Interviewer: What surface of the target does this binder cover?

Designer: A mostly helical patch with a short loop, where hydrophobic side chains lie among charged ones. The target is a CRISPR system endoribonuclease Csx1-like HEPN domain-containing protein from Spirochaetota, and a 92-residue minibinder meets it with its first two helices. Every structure and binding effect discussed here is predicted by computer, not measured at the bench.

Interviewer: The target sequence is: MANSVKHYLRLLKAELEDLADELGIIDARCRERFEGAEITPYVFQENEALLKKEIDSIRKFSKIVDGIDASLYKNIAELEADLQARSRELIAHFEEPEAVFIFLKRKFDKIRTYLETQET

The starting binder is: SSSEKKALAALEDALHKAMKEAAKEINEEIDEAEEAGEISEKQAKEAHLEIRIIRLMFLRALLMAPDGETMEKVFAEYKKELKEAYNQAINS

A model of the two together, with the target as the first chain:
Amino acid sequence: MANSVKHYLRLLKAELEDLADELGIIDARCRERFEGAEITPYVFQENEALLKKEIDSIRKFSKIVDGIDASLYKNIAELEADLQARSRELIAHFEEPEAVFIFLKRKFDKIRTYLETQET
Amino acid sequence: SSSEKKALAALEDALHKAMKEAAKEINEEIDEAEEAGEISEKQAKEAHLEIRIIRLMFLRALLMAPDGETMEKVFAEYKKELKEAYNQAINS
Repeated sequence: MANSVKHYLRLLKAELEDLADELGIIDARCRERFEGAEITPYVFQENEALLKKEIDSIRKFSKIVDGIDASLYKNIAELEADLQARSRELIAHFEEPEAVFIFLKRKFDKIRTYLETQET
Repeated sequence: SSSEKKALAALEDALHKAMKEAAKEINEEIDEAEEAGEISEKQAKEAHLEIRIIRLMFLRALLMAPDGETMEKVFAEYKKELKEAYNQAINS
């Protein structure tokens, strides 16, 4: 039970890095296509702004996760409630895309489901 | 070729703008439904969020499309998803 909160946080950090890396690949492709004159400055600037903002939000949230003391939580449900509250606060304070919250929530659900299946 | 590359870039530019306008039009229809009392403020807010998520997902798909034929298919599917999101919001 207590080890599951620590395991959750370890998995979450890995998933956040994977998400940032995924978006980074798309960002690199966007820049590559712009440098090769395959997309206009309009398409480049619109996508670049969105991608950088999403990557920055995910990395800020990852730093928040790094600071979490697992011993303060009884169970995964308590941790997830706090993570959701923190993610909404991050978005509200920095005017980050609300879609980032949905992407984070999908990661929370994935990790919880994985850990719940391991308990059997 | 340079002229083929320019034509493809112009197509992608046009589709990017068309995606933005289609999202704007659907969001306006949601606002009108809310004003008419057909959906609640909560339902309208959820629908606007769904529209934004759809646009972000399909912008990524458009950027990663390998050719103009795929770009056109991405846009067609995007419009379908927008209509489905609207219908779900109205028929709740």

Each candidate makes swaps in the binder and is compared with the running best. In helix 1, K17 rests against target Y42. What does K17->M do?

Designer: It is computed to be unfavorable. Methionine still touches Y42, and binder R52 gains a salt bridge to target E98, so the contacts don't explain the setback.

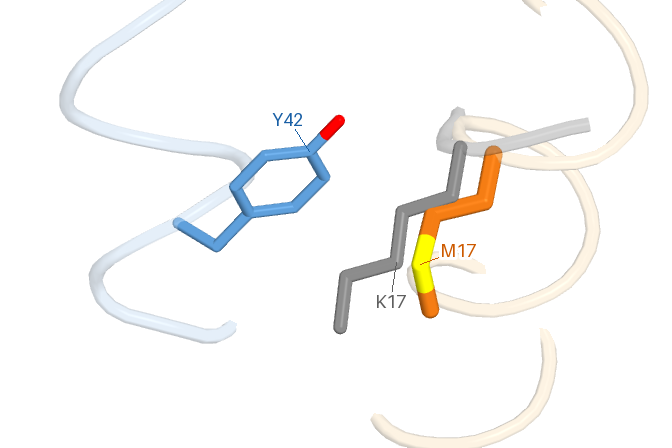
K17->M beside target Y42, with the old side chain gray, the new one orange and target residues blue. Each close-up shows one of several predicted models, with close polar atoms joined by dashes; the text goes by what most predictions agree on, which may be fewer bonds.

Interviewer: Its neighbor H16 lies against target Y42, V43 and E46. What about H16->S?

Designer: That swap is computed to be unfavorable too. Serine reaches only Y42. Binder E12 picks up target V43, while binder R60 loses target I26. Serine is probably too short to cover this patch.

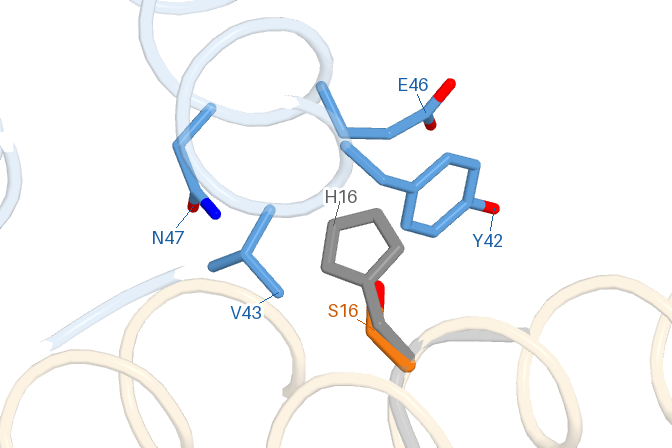
H16->S near target Y42, V43, E46 and N47.

Interviewer: And H16->Y, facing those same residues?

Designer: This candidate is computed to be strongly unfavorable. No reliable bound arrangement emerges, so there are no new contacts to describe. Tyrosine may be too bulky for a space that accommodates histidine.

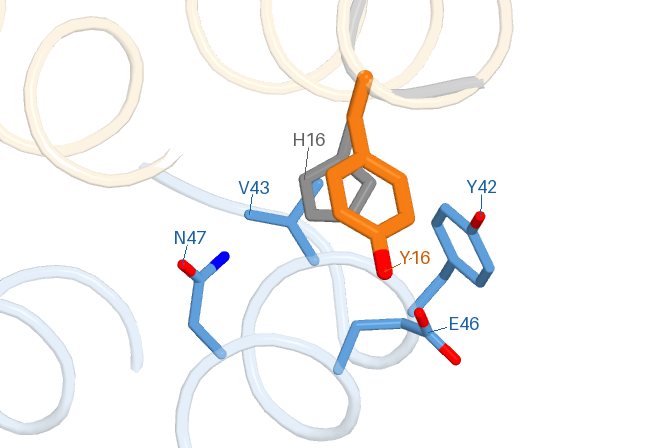
H16->Y laid onto the earlier design's pose, with target Y42, V43, E46 and N47.

Interviewer: In helix 2, L49 touches target E98 and I102. How does L49->A fare?

Designer: It is computed to be favorable and becomes the running best. Alanine sits against target E98 and A99. A small side chain that readily forms helices may let the two surfaces settle together more comfortably.

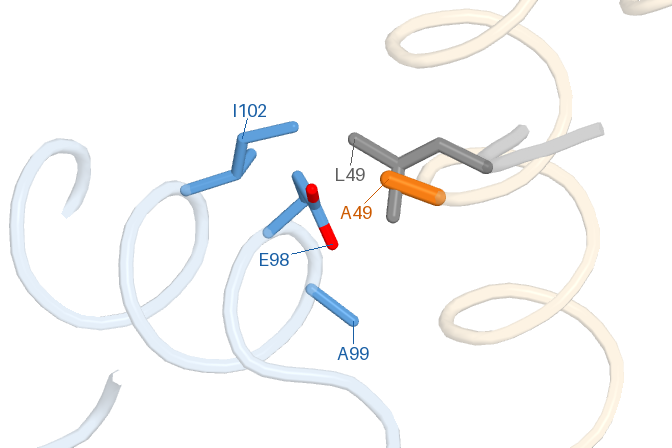
L49->A with target E98, A99 and I102.

Interviewer: Back in helix 1, E12 forms a salt bridge with target R33. What happens with E12->Q?

Designer: The change is computed to be unfavorable. Glutamine only grazes target R33, E38, I39 and V43, and binder K20 loses a salt bridge to target E46. Binder L63 gains target I39 and binder A65 makes a backbone hydrogen bond to R33, but these apparently cannot replace the charge pairing.

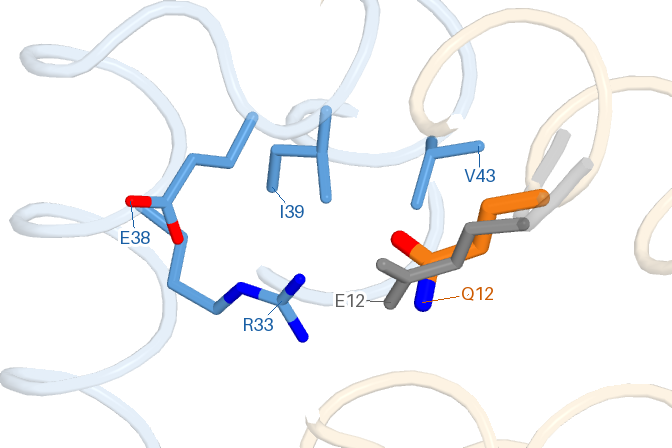
E12->Q among target R33, E38, I39 and V43.

Interviewer: L56, in helix 2, leans on target L50. What of L56->I?

Designer: It is computed to be neutral, so leucine stays. Isoleucine touches target L50 and A99, while binder K20 loses its bridge to target E46. Rearranging the same hydrophobic bulk seems to matter little.

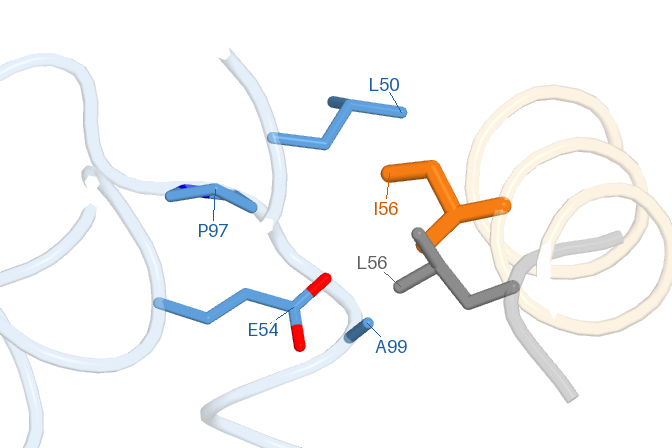
L56->I with target L50, E54, P97 and A99.

Interviewer: Binder D13 touches and hydrogen-bonds to target T40, and binder I53 meets target A99 and I102. What if D13->E and I53->A come together?

Designer: The pair is computed to be favorable, and both are carried forward. E13 keeps the T40 contacts and extends to target Y42 and V43. A53 keeps its neighbors and adds target F103, which binder M57 now meets too. Longer reach on helix 1 or a closer fit on helix 2 could be responsible; this candidate cannot separate them.

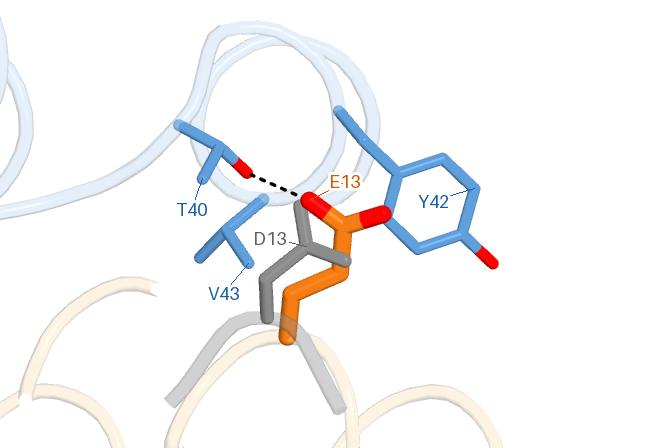
D13->E beside target T40, Y42 and V43.

Interviewer: With M57 of helix 2 now against target F103, what does M57->L give?

Designer: A result computed to be neutral, and methionine remains. Leucine also lies against F103, so either hydrophobic side chain seems adequate beside that ring.

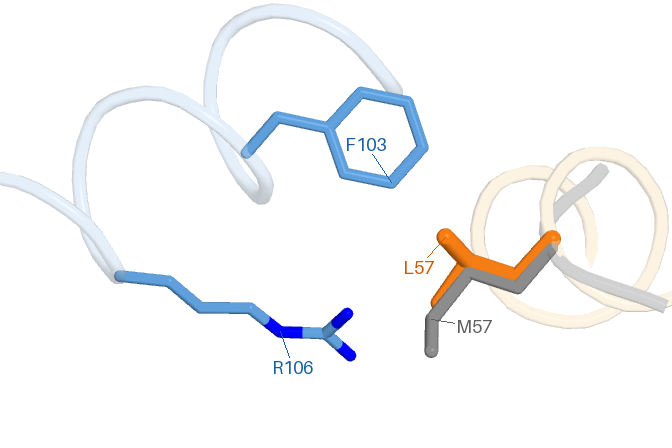
M57->L near target F103 and R106.

Interviewer: Binder E50 has a salt bridge to target R106, and M57 still touches F103. What about E50->K with M57->Q?

Designer: Together they are computed to make no real difference, and neither is kept. K50 loses the bridge and only brushes target I102. Q57 holds F103 and hydrogen-bonds to R106. One polar contact may offset the other, or neither may count for much.

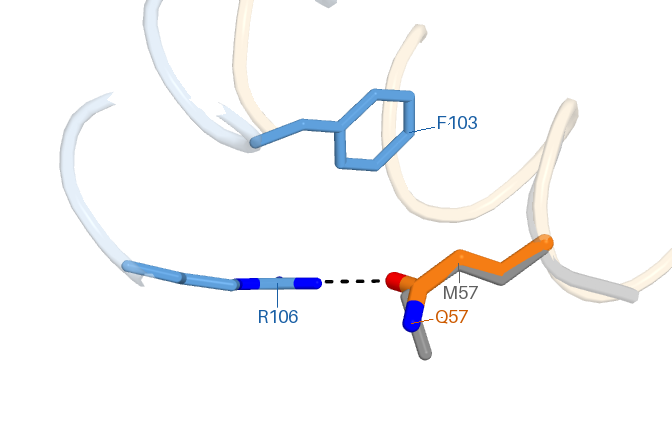
M57->Q with target F103 and R106.

Interviewer: R52 in helix 2 makes a salt bridge to target E96 and touches target A99. How does R52->A turn out?

Designer: It is computed to be favorable, giving a new running best. Alanine gives up the bridge and hardly reaches A99, while binder E50 gains contact with target I102. Perhaps accommodating the long arginine costs more than its salt bridge returns.

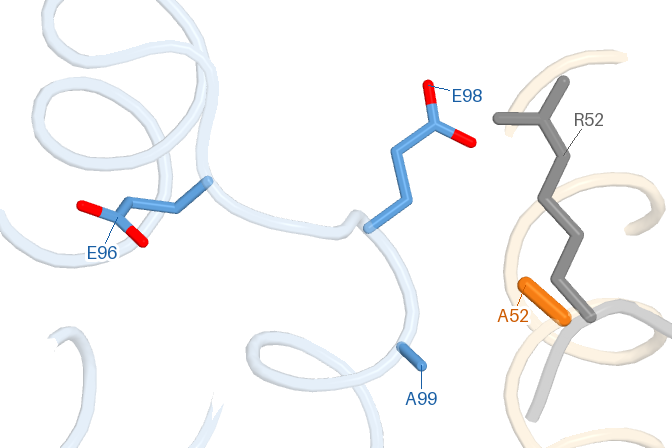
R52->A near target E96, E98 and A99.

Interviewer: Binder L56 now contacts target L50, A99 and F103. What does L56->S do?

Designer: Serine is computed to be favorable and joins the running best. It keeps F103 and hydrogen-bonds to target E54. Binder R60 loses its salt bridge with E54 and gains contact with target L51. A small hydroxyl group plausibly suits the neighboring acid better than leucine or isoleucine does.

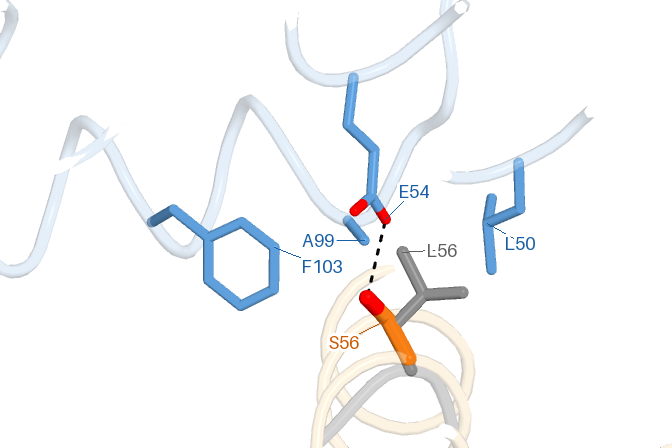
L56->S among target L50, E54, A99 and F103.

Interviewer: Binder K17 rests on target Y42, and binder A53 on target A99, I102 and F103. What follows from K17->E with A53->I?

Designer: The combination is computed to be strongly unfavorable. E17 adds a hydrogen bond to Y42, but I53 lacks the F103 contact. Binder A49 and E50 both lose I102, and E50 loses its bridge to target R106, although binder R60 regains target E54 and binder L63 reaches target N47. Isoleucine may be wedging the helices apart, but either swap could contribute.

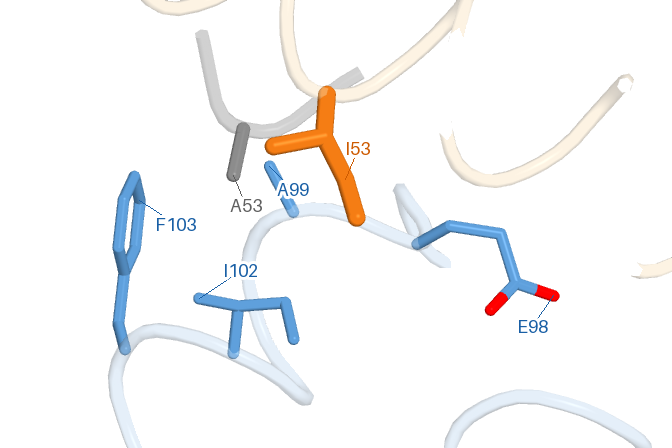
A53->I with target E98, A99, I102 and F103.

Interviewer: Binder A49 touches target E98 and I102, with K17 on Y42 as before. What about K17->H plus A49->G?

Designer: This pair is computed to be unfavorable. H17 touches and hydrogen-bonds to Y42, while G49 scarcely meets the target. Binder H16 gains target V43 and a hydrogen bond to target N47, and binder R60 trades target L51 for the E54 bridge. Glycine may remove useful contact and loosen the helix, though its effect isn't separable from histidine's.

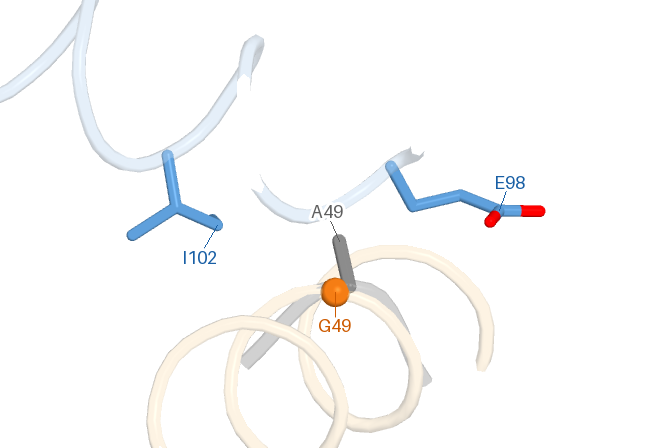
A49->G beside target E98 and I102.

Interviewer: Binder E13 hydrogen-bonds to target T40 and lies against T40, Y42 and V43. What does the reversal E13->D show?

Designer: It is computed to be neutral, so glutamate stays. Aspartate keeps the hydrogen bond and V43 but loses Y42, and binder H16 gains V43. That suggests the earlier paired gain owes little to extra length at position 13.

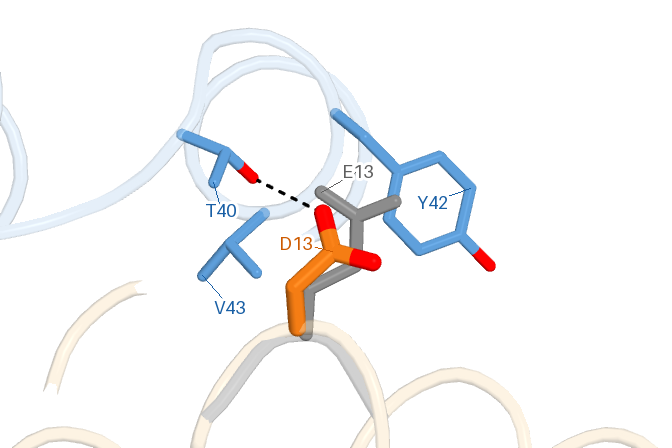
E13->D with target T40, Y42 and V43.

Interviewer: And E13->W, starting from those same contacts?

Designer: Again the effect is computed to be negligible, and the swap is dropped. Tryptophan lies on T40 and Y42 without the hydrogen bond. Binder H16 gains target V43, and binder R55 forms a salt bridge to target E46. The position appears tolerant of both size and chemistry.

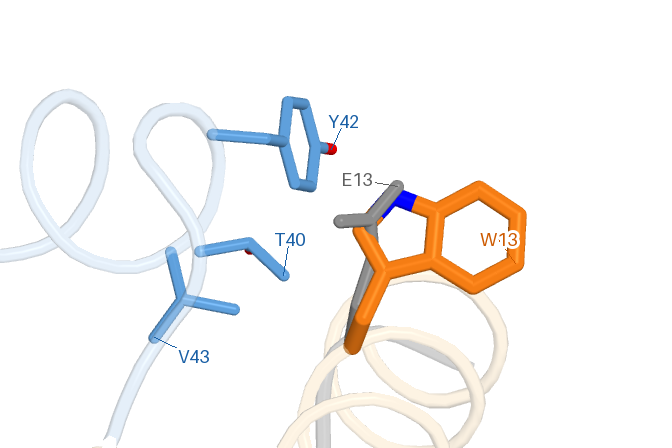
E13->W near target T40, Y42 and V43.

Interviewer: The binder's own E46, in helix 2, has a salt bridge to target R88. How does E46->D compare?

Designer: It is computed to be neutral, leaving the running best unchanged. Aspartate makes the same bridge, so either acid seems long enough.

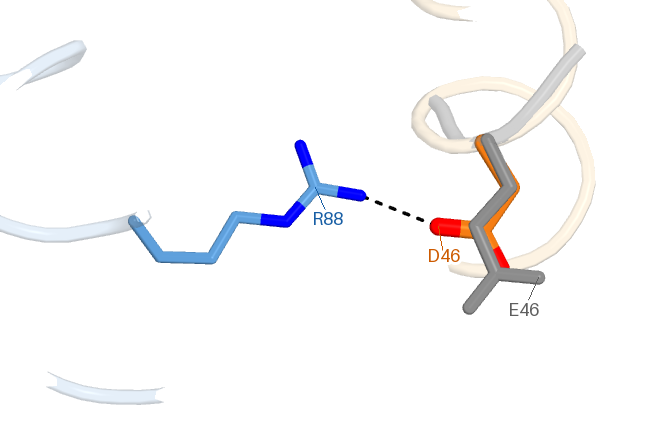
Binder E46->D beside target R88.

Interviewer: Binder A53 sits against target A99, I102 and F103. What does A53->I do alone?

Designer: By itself it is computed to be strongly unfavorable. Isoleucine touches target E98, A99 and I102 but not F103. The shifts seen alongside K17->E recur, including binder A49 and E50 parting from I102. This isolates position 53: a branched side chain probably holds helix 2 away from the target. It also points to I53->A as the likely source of the earlier gain.

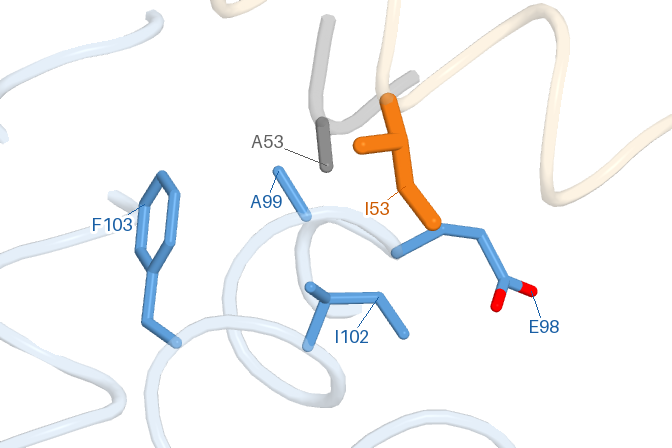
A53->I among target E98, A99, I102 and F103.

Interviewer: Farther along helix 2, R60 lies against target L23, I26 and L51. What about R60->Q?

Designer: Glutamine is computed to be about equivalent, and isn't adopted. It retains only I26, which binder M64 now touches as well, while binder A53 loses target F103. With hydrophobic partners here, arginine's charge may be dispensable.

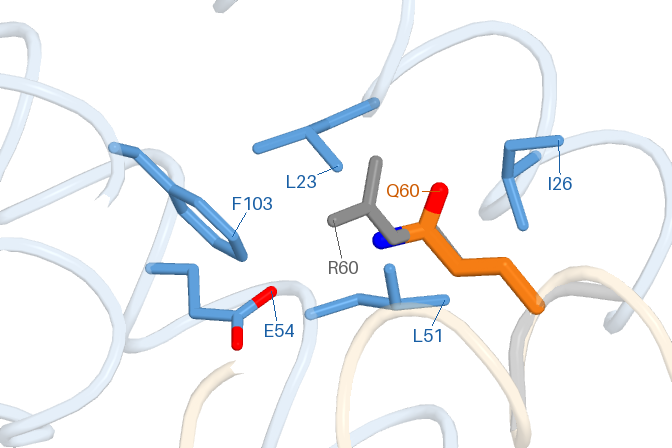
R60->Q with target L23, I26, L51, E54 and F103.

Interviewer: Binder E50 touches target I102 and pairs with target R106. What does E50->H bring?

Designer: The swap is computed to be neutral, so E50 remains. Histidine only skims both residues. As with E50->K, the bridge goes without evident cost, which suggests that its loss is not the main trouble with A53->I.

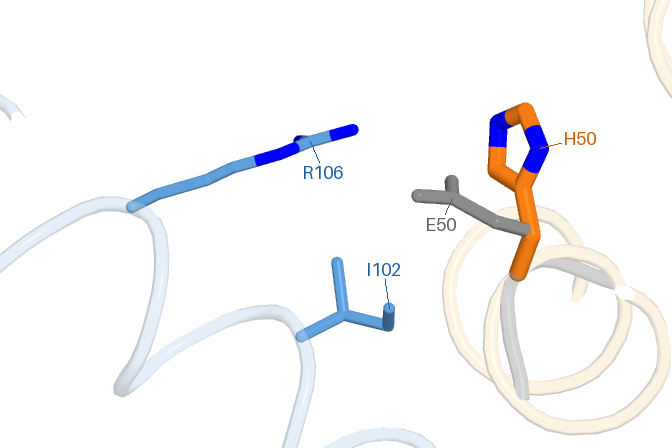
E50->H near target I102 and R106.

Interviewer: Which design is best overall?

Designer: The one carrying D13->E, L49->A, R52->A, I53->A and L56->S. Against the start it is computed to be strongly favorable, and its interface is predicted with confidence.

Its sequence is: SSSEKKALAALEEALHKAMKEAAKEINEEIDEAEEAGEISEKQAKEAHAEIAAIRSMFLRALLMAPDGETMEKVFAEYKKELKEAYNQAINS

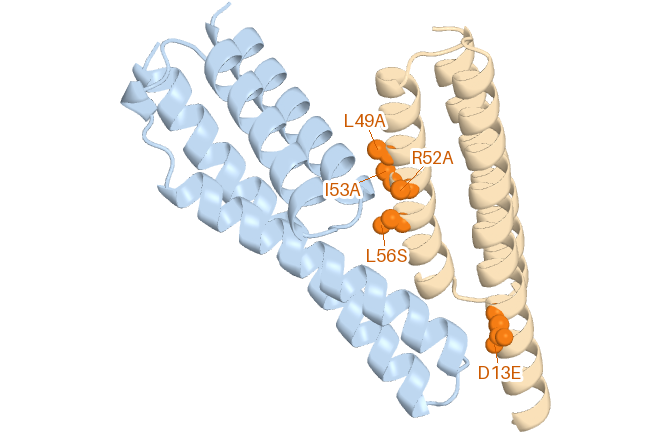
The whole final complex, with the target pale blue, the binder pale orange and side chains that differ from the start as orange spheres.

Interviewer: So what does this target want from a binder?

Designer: The predictions favor small side chains where helix 2 crosses target E98, A99, I102 and F103. That means alanine at binder positions 49, 52 and especially 53, with serine at 56 to hydrogen-bond to target E54. On helix 1 they favor an acid at 12 facing target R33, histidine at 16 against target Y42 and E46, and keeping lysine at 17. Binder L63 and M64 cover target C30 and R29, though no swap tests them.

Binder positions 13, 46, 50, 57 and 60 tolerate the replacements tried. The predictions argue against isoleucine at 53, serine or tyrosine at 16, glutamine at 12 and methionine at 17, and less certainly against glycine at 49. Along helix 2, they appear to favor a close fit over preserving every salt bridge.